Designing a minibinder against a DUF4242 protein

The target is a DUF4242 domain-containing protein, or possibly one domain of it, from an unclassified Chloroflexota bacterium. Its site is a face of beta strands, mixing hydrophobic and charged side chains, bordered by helices and a long loop.

Here is the target sequence: MPSFLAETYLARPGKARLRSAQRARGAAKKLAEHGTRIRFVRSIYVPNDEICFLVFDAISADAVEDACARAGIRFERVVEAVESPLPTSRTVPTFRHNSPVGERRRR

We start from this 77-residue minibinder: NELVEEIYKEAEPHLDEMKKIIDKEKIDIIDIAAVVEGPDGKPYIIDVLVYPRDGKYRLRVVMNELDEEEKKEYLSQ

Predicted starting complex, target first:
């Protein structure tokens, strides 16, 4: 299932970031219960640009937009993440738990 | 953060190559992620991101602690 990022603005992080992630997860779960192939994965906060990316695995960008609309989350855009083969020689020094996220690169 | 800065410096010389991949494959965002243990012993995810902002591509390296719901889903999956 393809991966998507919903780009949202979050000027003041902290609890607001967590509440947005909780709403996105709930909306995706509800859509999945009604047959839409979608799952909320995690949020990525980028403080320097005041951006919060909401990561979904979904059948389409439309499903992601629907989840955001249900969650009351305004987004600038929804984009497909791409796995990058490069640079694979640049490794993170330590892994405590290496899940599928640690082996996946998004496009 | 020392780890974030180190990873940024290692990735920065490759930015032009990553831009070529984005243009060639007609994609919008590169995200390379790995789970790491922070100095506090807690799980974090580091993301190396390349994405468009203000008419240019930006390289960002960020480190985020998993919240409780993310730990349940992410670490149990």
């Amino acid at each position: 299932m393809p991966s998507f990022l919903a780009e949202t603005y979050l000027a003041r992080p902290g609890k607001a970031r967590l509440r947005s992630a909780q709403r996105a997860r709930g909306a995706a779960k509800k859509l999945a219960e009604h047959g839409t192939r979608i799952r909320f994965v995690r949020s990525i906060y980028v403080p320097n640009d005041e951006i919060c990316f909401l990561v979904f695995d979904a059948i389409s960008a439309d499903a992601v937009e629907d989840a955001c609309a249900r969650a009351g989350i305004r987004f600038e855009r929804v984009v497909e993440a791409v796995e990058s083969p490069l640079p694979t020689s640049r490794t993170v020094p330590t892994f405590r738990h290496n899940s599928p996220v640690g082996e996946r690169r998004r496009r | 953060n020392e780890l974030v800065e180190e990873i940024y410096k290692e990735a920065e010389p490759h930015l032009d190559e990553m831009k070529k991949i984005i243009d060639k494959e007609k994609i919008d965002i590169i995200d390379i992620a790995a789970v790491v243990e922070g100095p506090d012993g807690k799980p974090y995810i580091i993301d190396v991101l390349v994405y468009p902002r203000d008419g240019k591509y930006r390289l960002r390296v960020v480190m985020n602690e998993l919240d409780e719901e993310e730990k349940k889903e992410y670490l149990s999956q």

Every structure and outcome here is a computer prediction, with nothing measured at the bench. Each candidate is built on the reference, the best design so far, and compared with it.

We begin with D to G at position 47 and E to I at position 69, and the candidate scores below the reference. In the binder's second strand, D47 forms a salt bridge with target R42 and touches I44; glycine does neither. Position 69 meets target R25 either way. The lost bridge is a plausible cause, though the changes aren't separated.

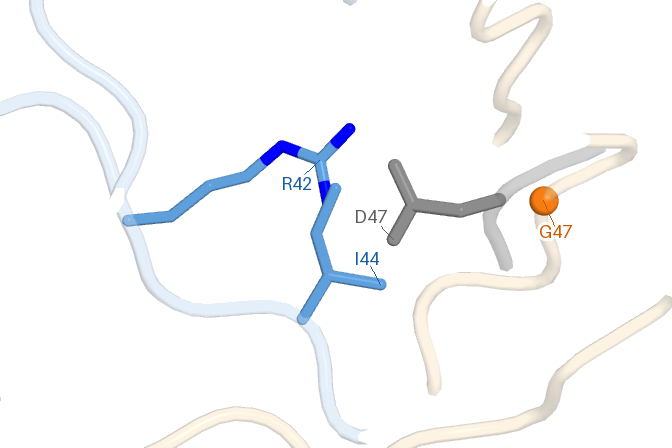
D to G at binder position 47 near target R42 and I44, with the old side chain gray, the new one orange and target residues blue. Dashes in these pictures mark polar contacts in a single prediction; the text goes by what most predictions agree on, which may be fewer bonds.

Next come D to A at position 31 and Y to A at position 51. The predicted effect is negative. The binder's first strand trades a salt bridge to target R42 for contact with L86. At 51, alanine still reaches target F53 but loses tyrosine's hydrogen bond to D49 and its contact with I51, probably leaving that patch poorly covered.

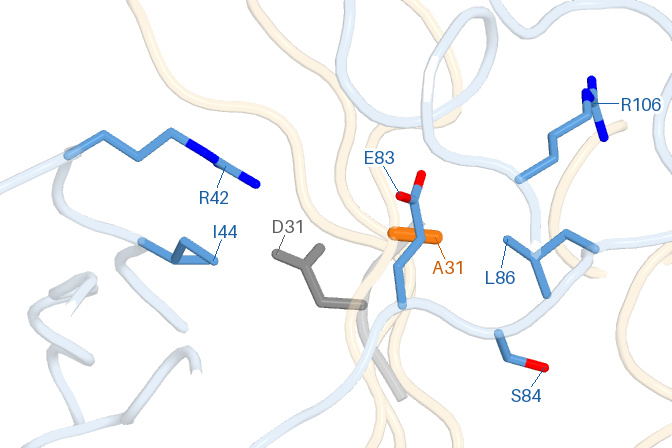
D to A at position 31, with target R42, I44, E83, S84 and L86.

With R to Y at position 58 and Y to I at position 74, the score is about level, so the reference stays. The salt bridge from 58 to target D49 disappears, but binder R53 forms one instead, perhaps compensating. Position 74, in the third helix, moves from target S99 and V101 to R42.

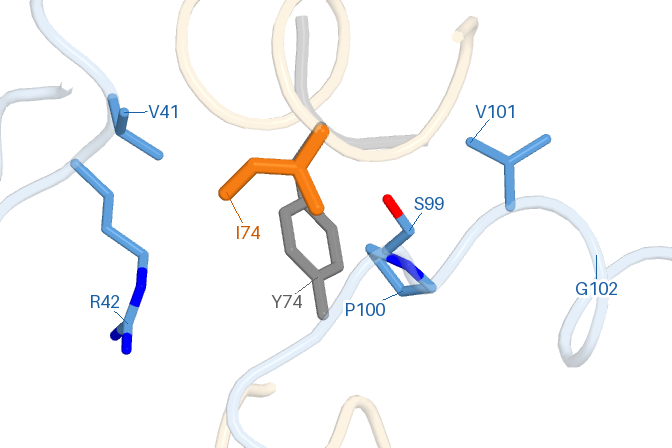
Y to I at position 74, with target V41, R42 and S99 through G102.

Changing I to K at position 21 and E to R at position 70 is predicted to diminish binding. Binder I21 only grazes the target, and lysine makes no lasting contact. Binder E70 lies against target R42 and hydrogen-bonds to the S43 backbone. Arginine gives that up, touching V41 and bringing positive charge near target R39, where repulsion seems likely.

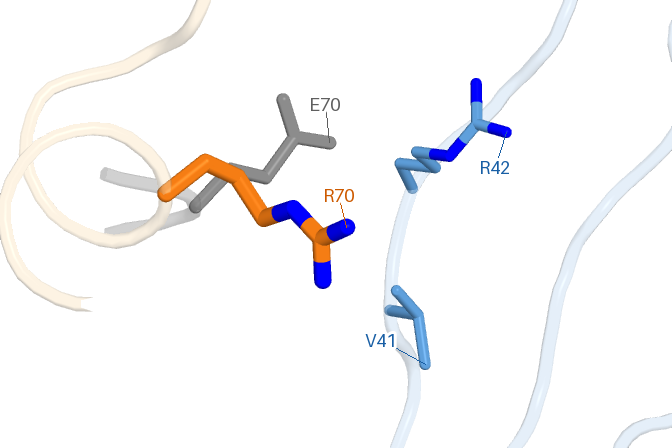
E to R at position 70, with target V41 and R42 and the old binder overlaid on the new pose.

The candidate with D to S at position 67 and E to I at position 69 ranks lower. Loop position 67 stays off the target, and 69 still touches target R25. Both candidates carrying this isoleucine fall behind, hinting that an acid suits the nearby arginine better, but it is never tested alone.

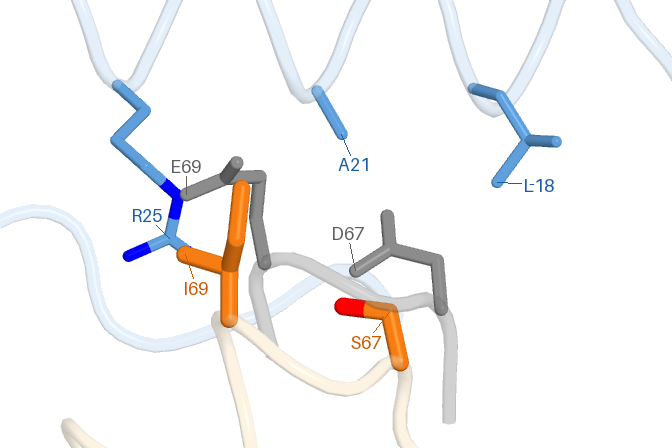
E to I at 69 and D to S at 67, with target L18, A21 and R25.

Now take D to I at position 31 and I to F at position 32. This candidate is superior by the score and becomes the reference. Position 31 gives up its bridge to target R42, rests against L5 and E83, and makes backbone hydrogen bonds with V82 and S84. Phenylalanine keeps contact with target S84 and adds L86. The binder resettles, with D28 and I29 also bonding to the backbone of target E80. Both new residues suit beta structure, so the pair probably helps the binder's strand join the target's sheet.

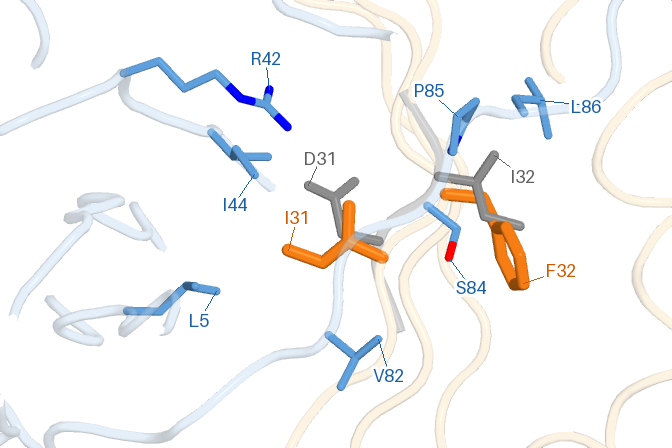
D to I at 31 and I to F at 32, with target L5, R42, I44, V82, S84 and L86.

On its own, I to V at position 27 is predicted to boost binding, and we carry it forward. In the loop before the binder's first strand, isoleucine touches target V82, whereas valine meets E80, A81 and V82. The smaller side chain apparently nestles more closely along the target's strand.

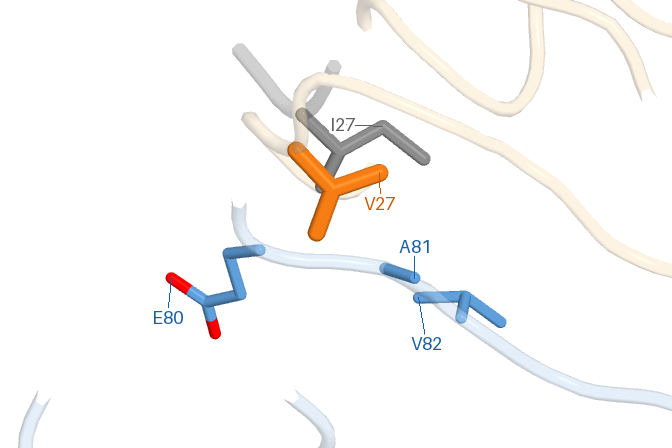
I to V at position 27, with target E80, A81 and V82.

For E to Y at position 70, the predicted effect is negative. The ring lies against target V41, R42 and V101, but glutamate's hydrogen bond to the S43 backbone is gone, and binder Y74 loses its hold on R42. Together with the earlier arginine, this suggests that the basic patch prefers an acid.

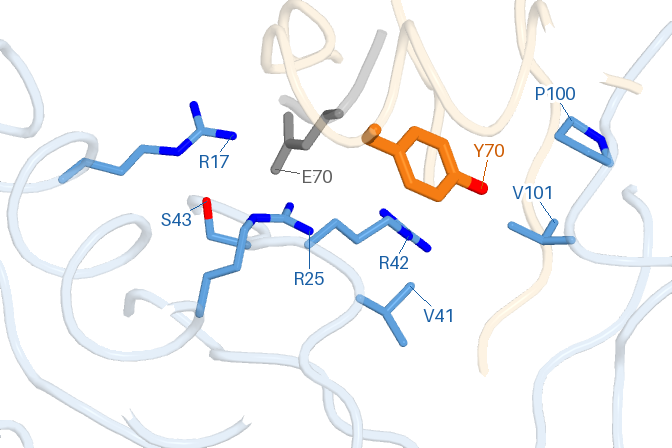
E to Y at position 70, with target V41, R42, S43 and V101.

Going from F to W at position 32 leaves the score essentially unchanged, and phenylalanine stays. Tryptophan keeps target S84 and L86 and reaches P87 too. There seems to be room for a larger ring, with no clear reward.

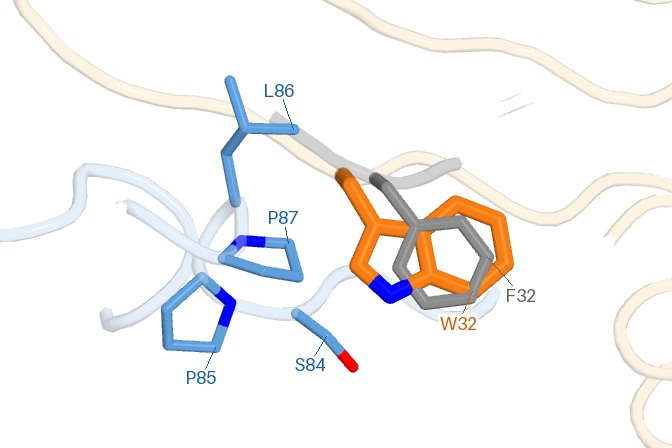
F to W at position 32, with target S84, P85, L86 and P87.

A candidate combining A to S at position 34 and Y to D at position 74 scores far below the reference. Binder A34 touches target L86, while Y74 hydrogen-bonds to R42 and lies against it and H97. Neither replacement holds a contact, and binder E70 loses its bond to target S43. Small polar groups probably cover these surfaces poorly.

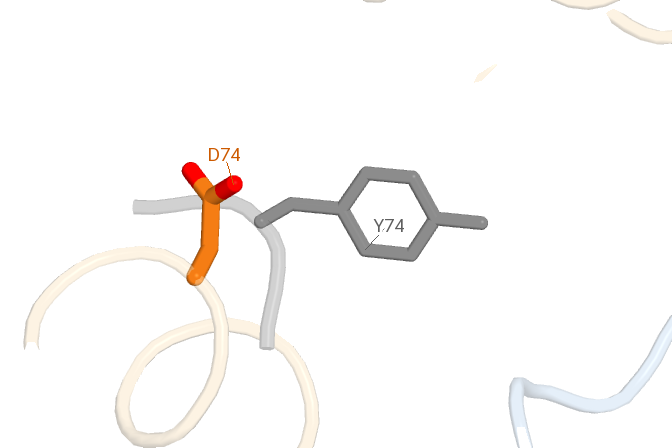
Y to D at position 74, with the old binder overlaid on the new pose and no target residue near enough to draw.

With V to E at position 27 and A to G at position 33, the design is inferior by the score. Glutamate exchanges valine's contacts along target E80 to V82 for a salt bridge with R77. Glycine, a poor strand former, loses alanine's backbone bonds to target S84 and L86, and binder D28 lets go of the E80 backbone. The new bridge apparently cannot make up for the frayed pairing.

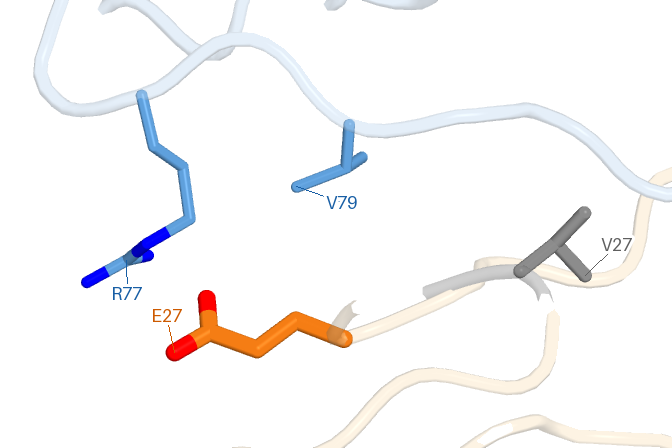
V to E at position 27, with target R77 and V79 and the old binder overlaid on the new pose.

Then we have E to R at position 6 and R to W at position 60, which ranks lower. Position 6 remains off the interface. In the binder's third strand, tryptophan keeps arginine's contacts with target V46 and N48, but can only lean on D49 where arginine forms a salt bridge. That missing charge is the likelier explanation.

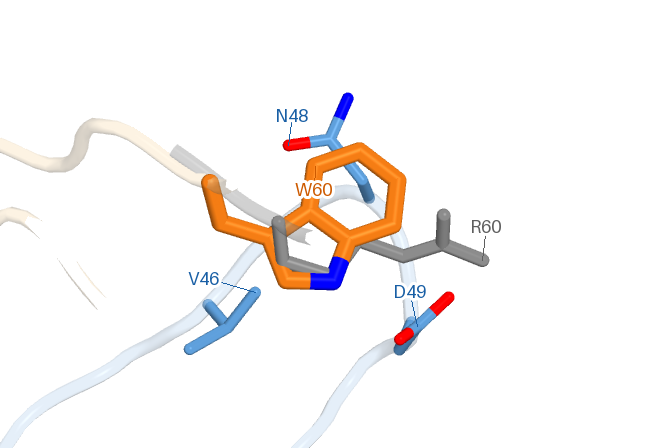
R to W at position 60, with target V46, N48 and D49.

Pairing A to S at position 34 with V to M at position 36 is predicted to diminish binding. Position 34 leaves target L86 for F95, and neither residue at 36 engages the target. Serine has now twice accompanied the loss of that L86 contact, which points toward keeping 34 nonpolar.

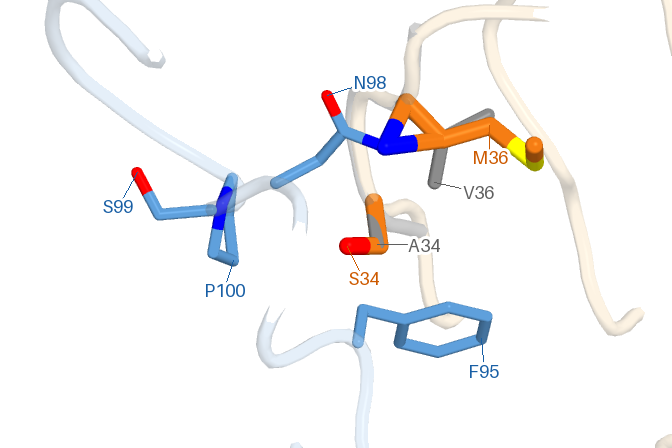
A to S at 34 and V to M at 36, with target F95, N98, S99 and P100 and the old binder overlaid on the new pose.

The single change I to N at position 46 scores below the reference. Isoleucine only brushes target L86, and asparagine brushes V92. Yet the binder moves, and its V48 loses L86, so the isoleucine may help by supporting the second strand.

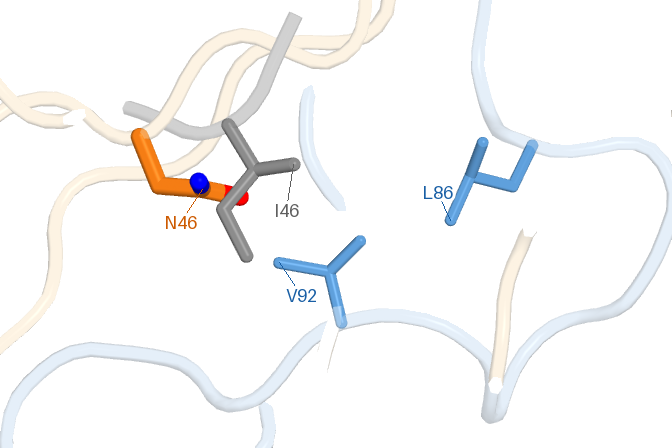
I to N at position 46, with target L86 and V92.

For E to A at position 65, the predicted effect is neutral, and we keep glutamate. Both residues merely skim target R17, consistent with a peripheral position.

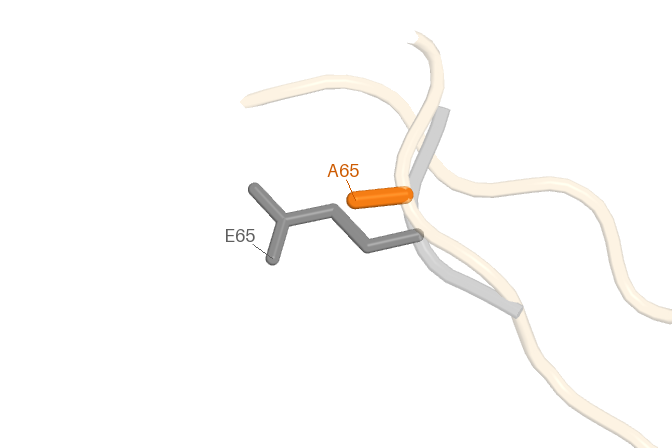
E to A at position 65, with no target residue near enough to draw.

Changing A to Y at position 11 and I to M at position 29 ranks higher, giving a new reference. From the binder's first helix, tyrosine reaches target L86, which alanine does not. Flexible methionine keeps the backbone bonds to target E80 and V82 and the contact with F53, while trading V79 for L5 and A81. Either or both may improve the hydrophobic fit.

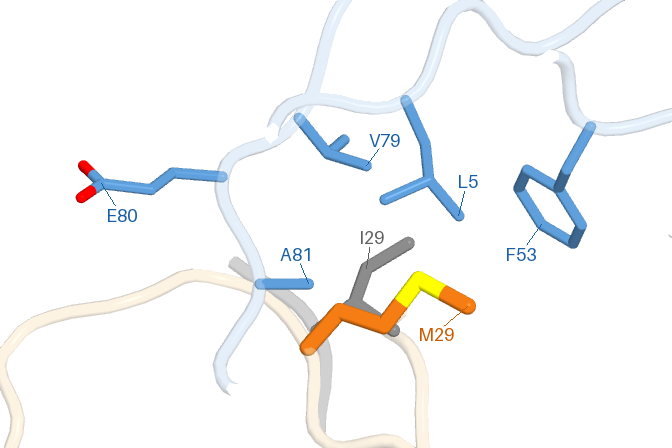
I to M at position 29, with target L5, F53, V79, E80 and A81.

With Q to Y at position 77, the score holds about steady, and the reference stands. Neither residue at the binder's tail engages the target. Binder R53 loses its bridges to target E7 and E76, but also sheds a potentially repulsive approach to R77.

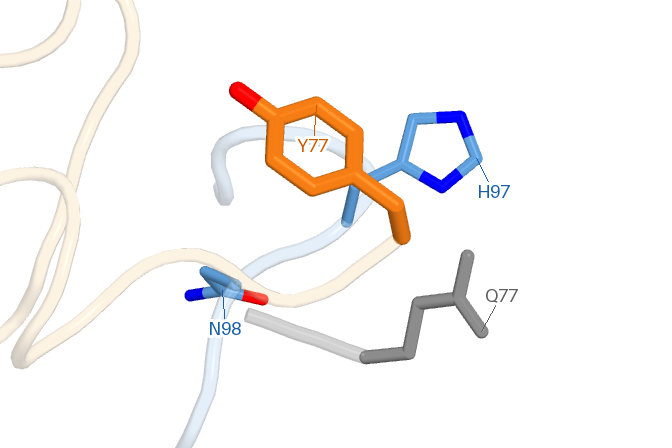
Q to Y at position 77, with target H97 and N98.

The best design overall therefore carries Y11, V27, M29, I31 and F32. It scores far above the start, and its interface is predicted with confidence.

Its sequence is: NELVEEIYKEYEPHLDEMKKIIDKEKVDMIIFAAVVEGPDGKPYIIDVLVYPRDGKYRLRVVMNELDEEEKKEYLSQ

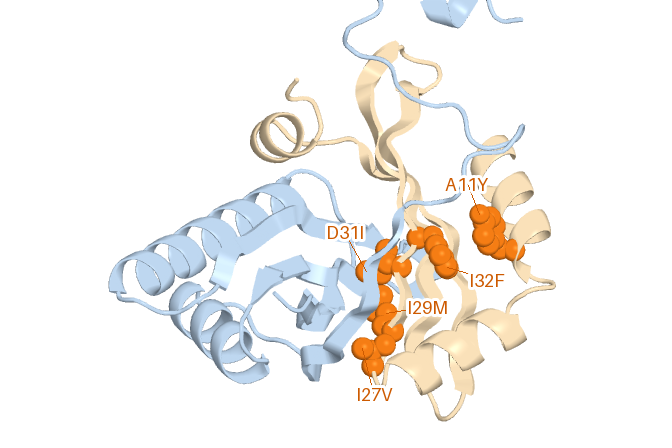
The final complex, with the target pale blue, the binder pale orange and side chains differing from the start as orange spheres.

So what does this target want? The predictions favor a binder whose residues 28 to 33 pair, backbone to backbone, with target E80 to L86. They favor compact valine at binder 27 and hydrophobic side chains at 29 and 31, facing target L5 and A81. Around target L86, they favor aromatics at binder 11 and 32 and nonpolar residues at 34 and 46.

Around that core, the favored binder keeps acidic D47 and E70 by target R42, with Y74 alongside, and offers R60 and Y51 to target D49. Much of this comes from paired changes, so individual contributions remain uncertain. The predictions argue against glycine in the contacting strands, small polar residues around target L86, and trading the charges at binder 60 and 70 for bulky rings.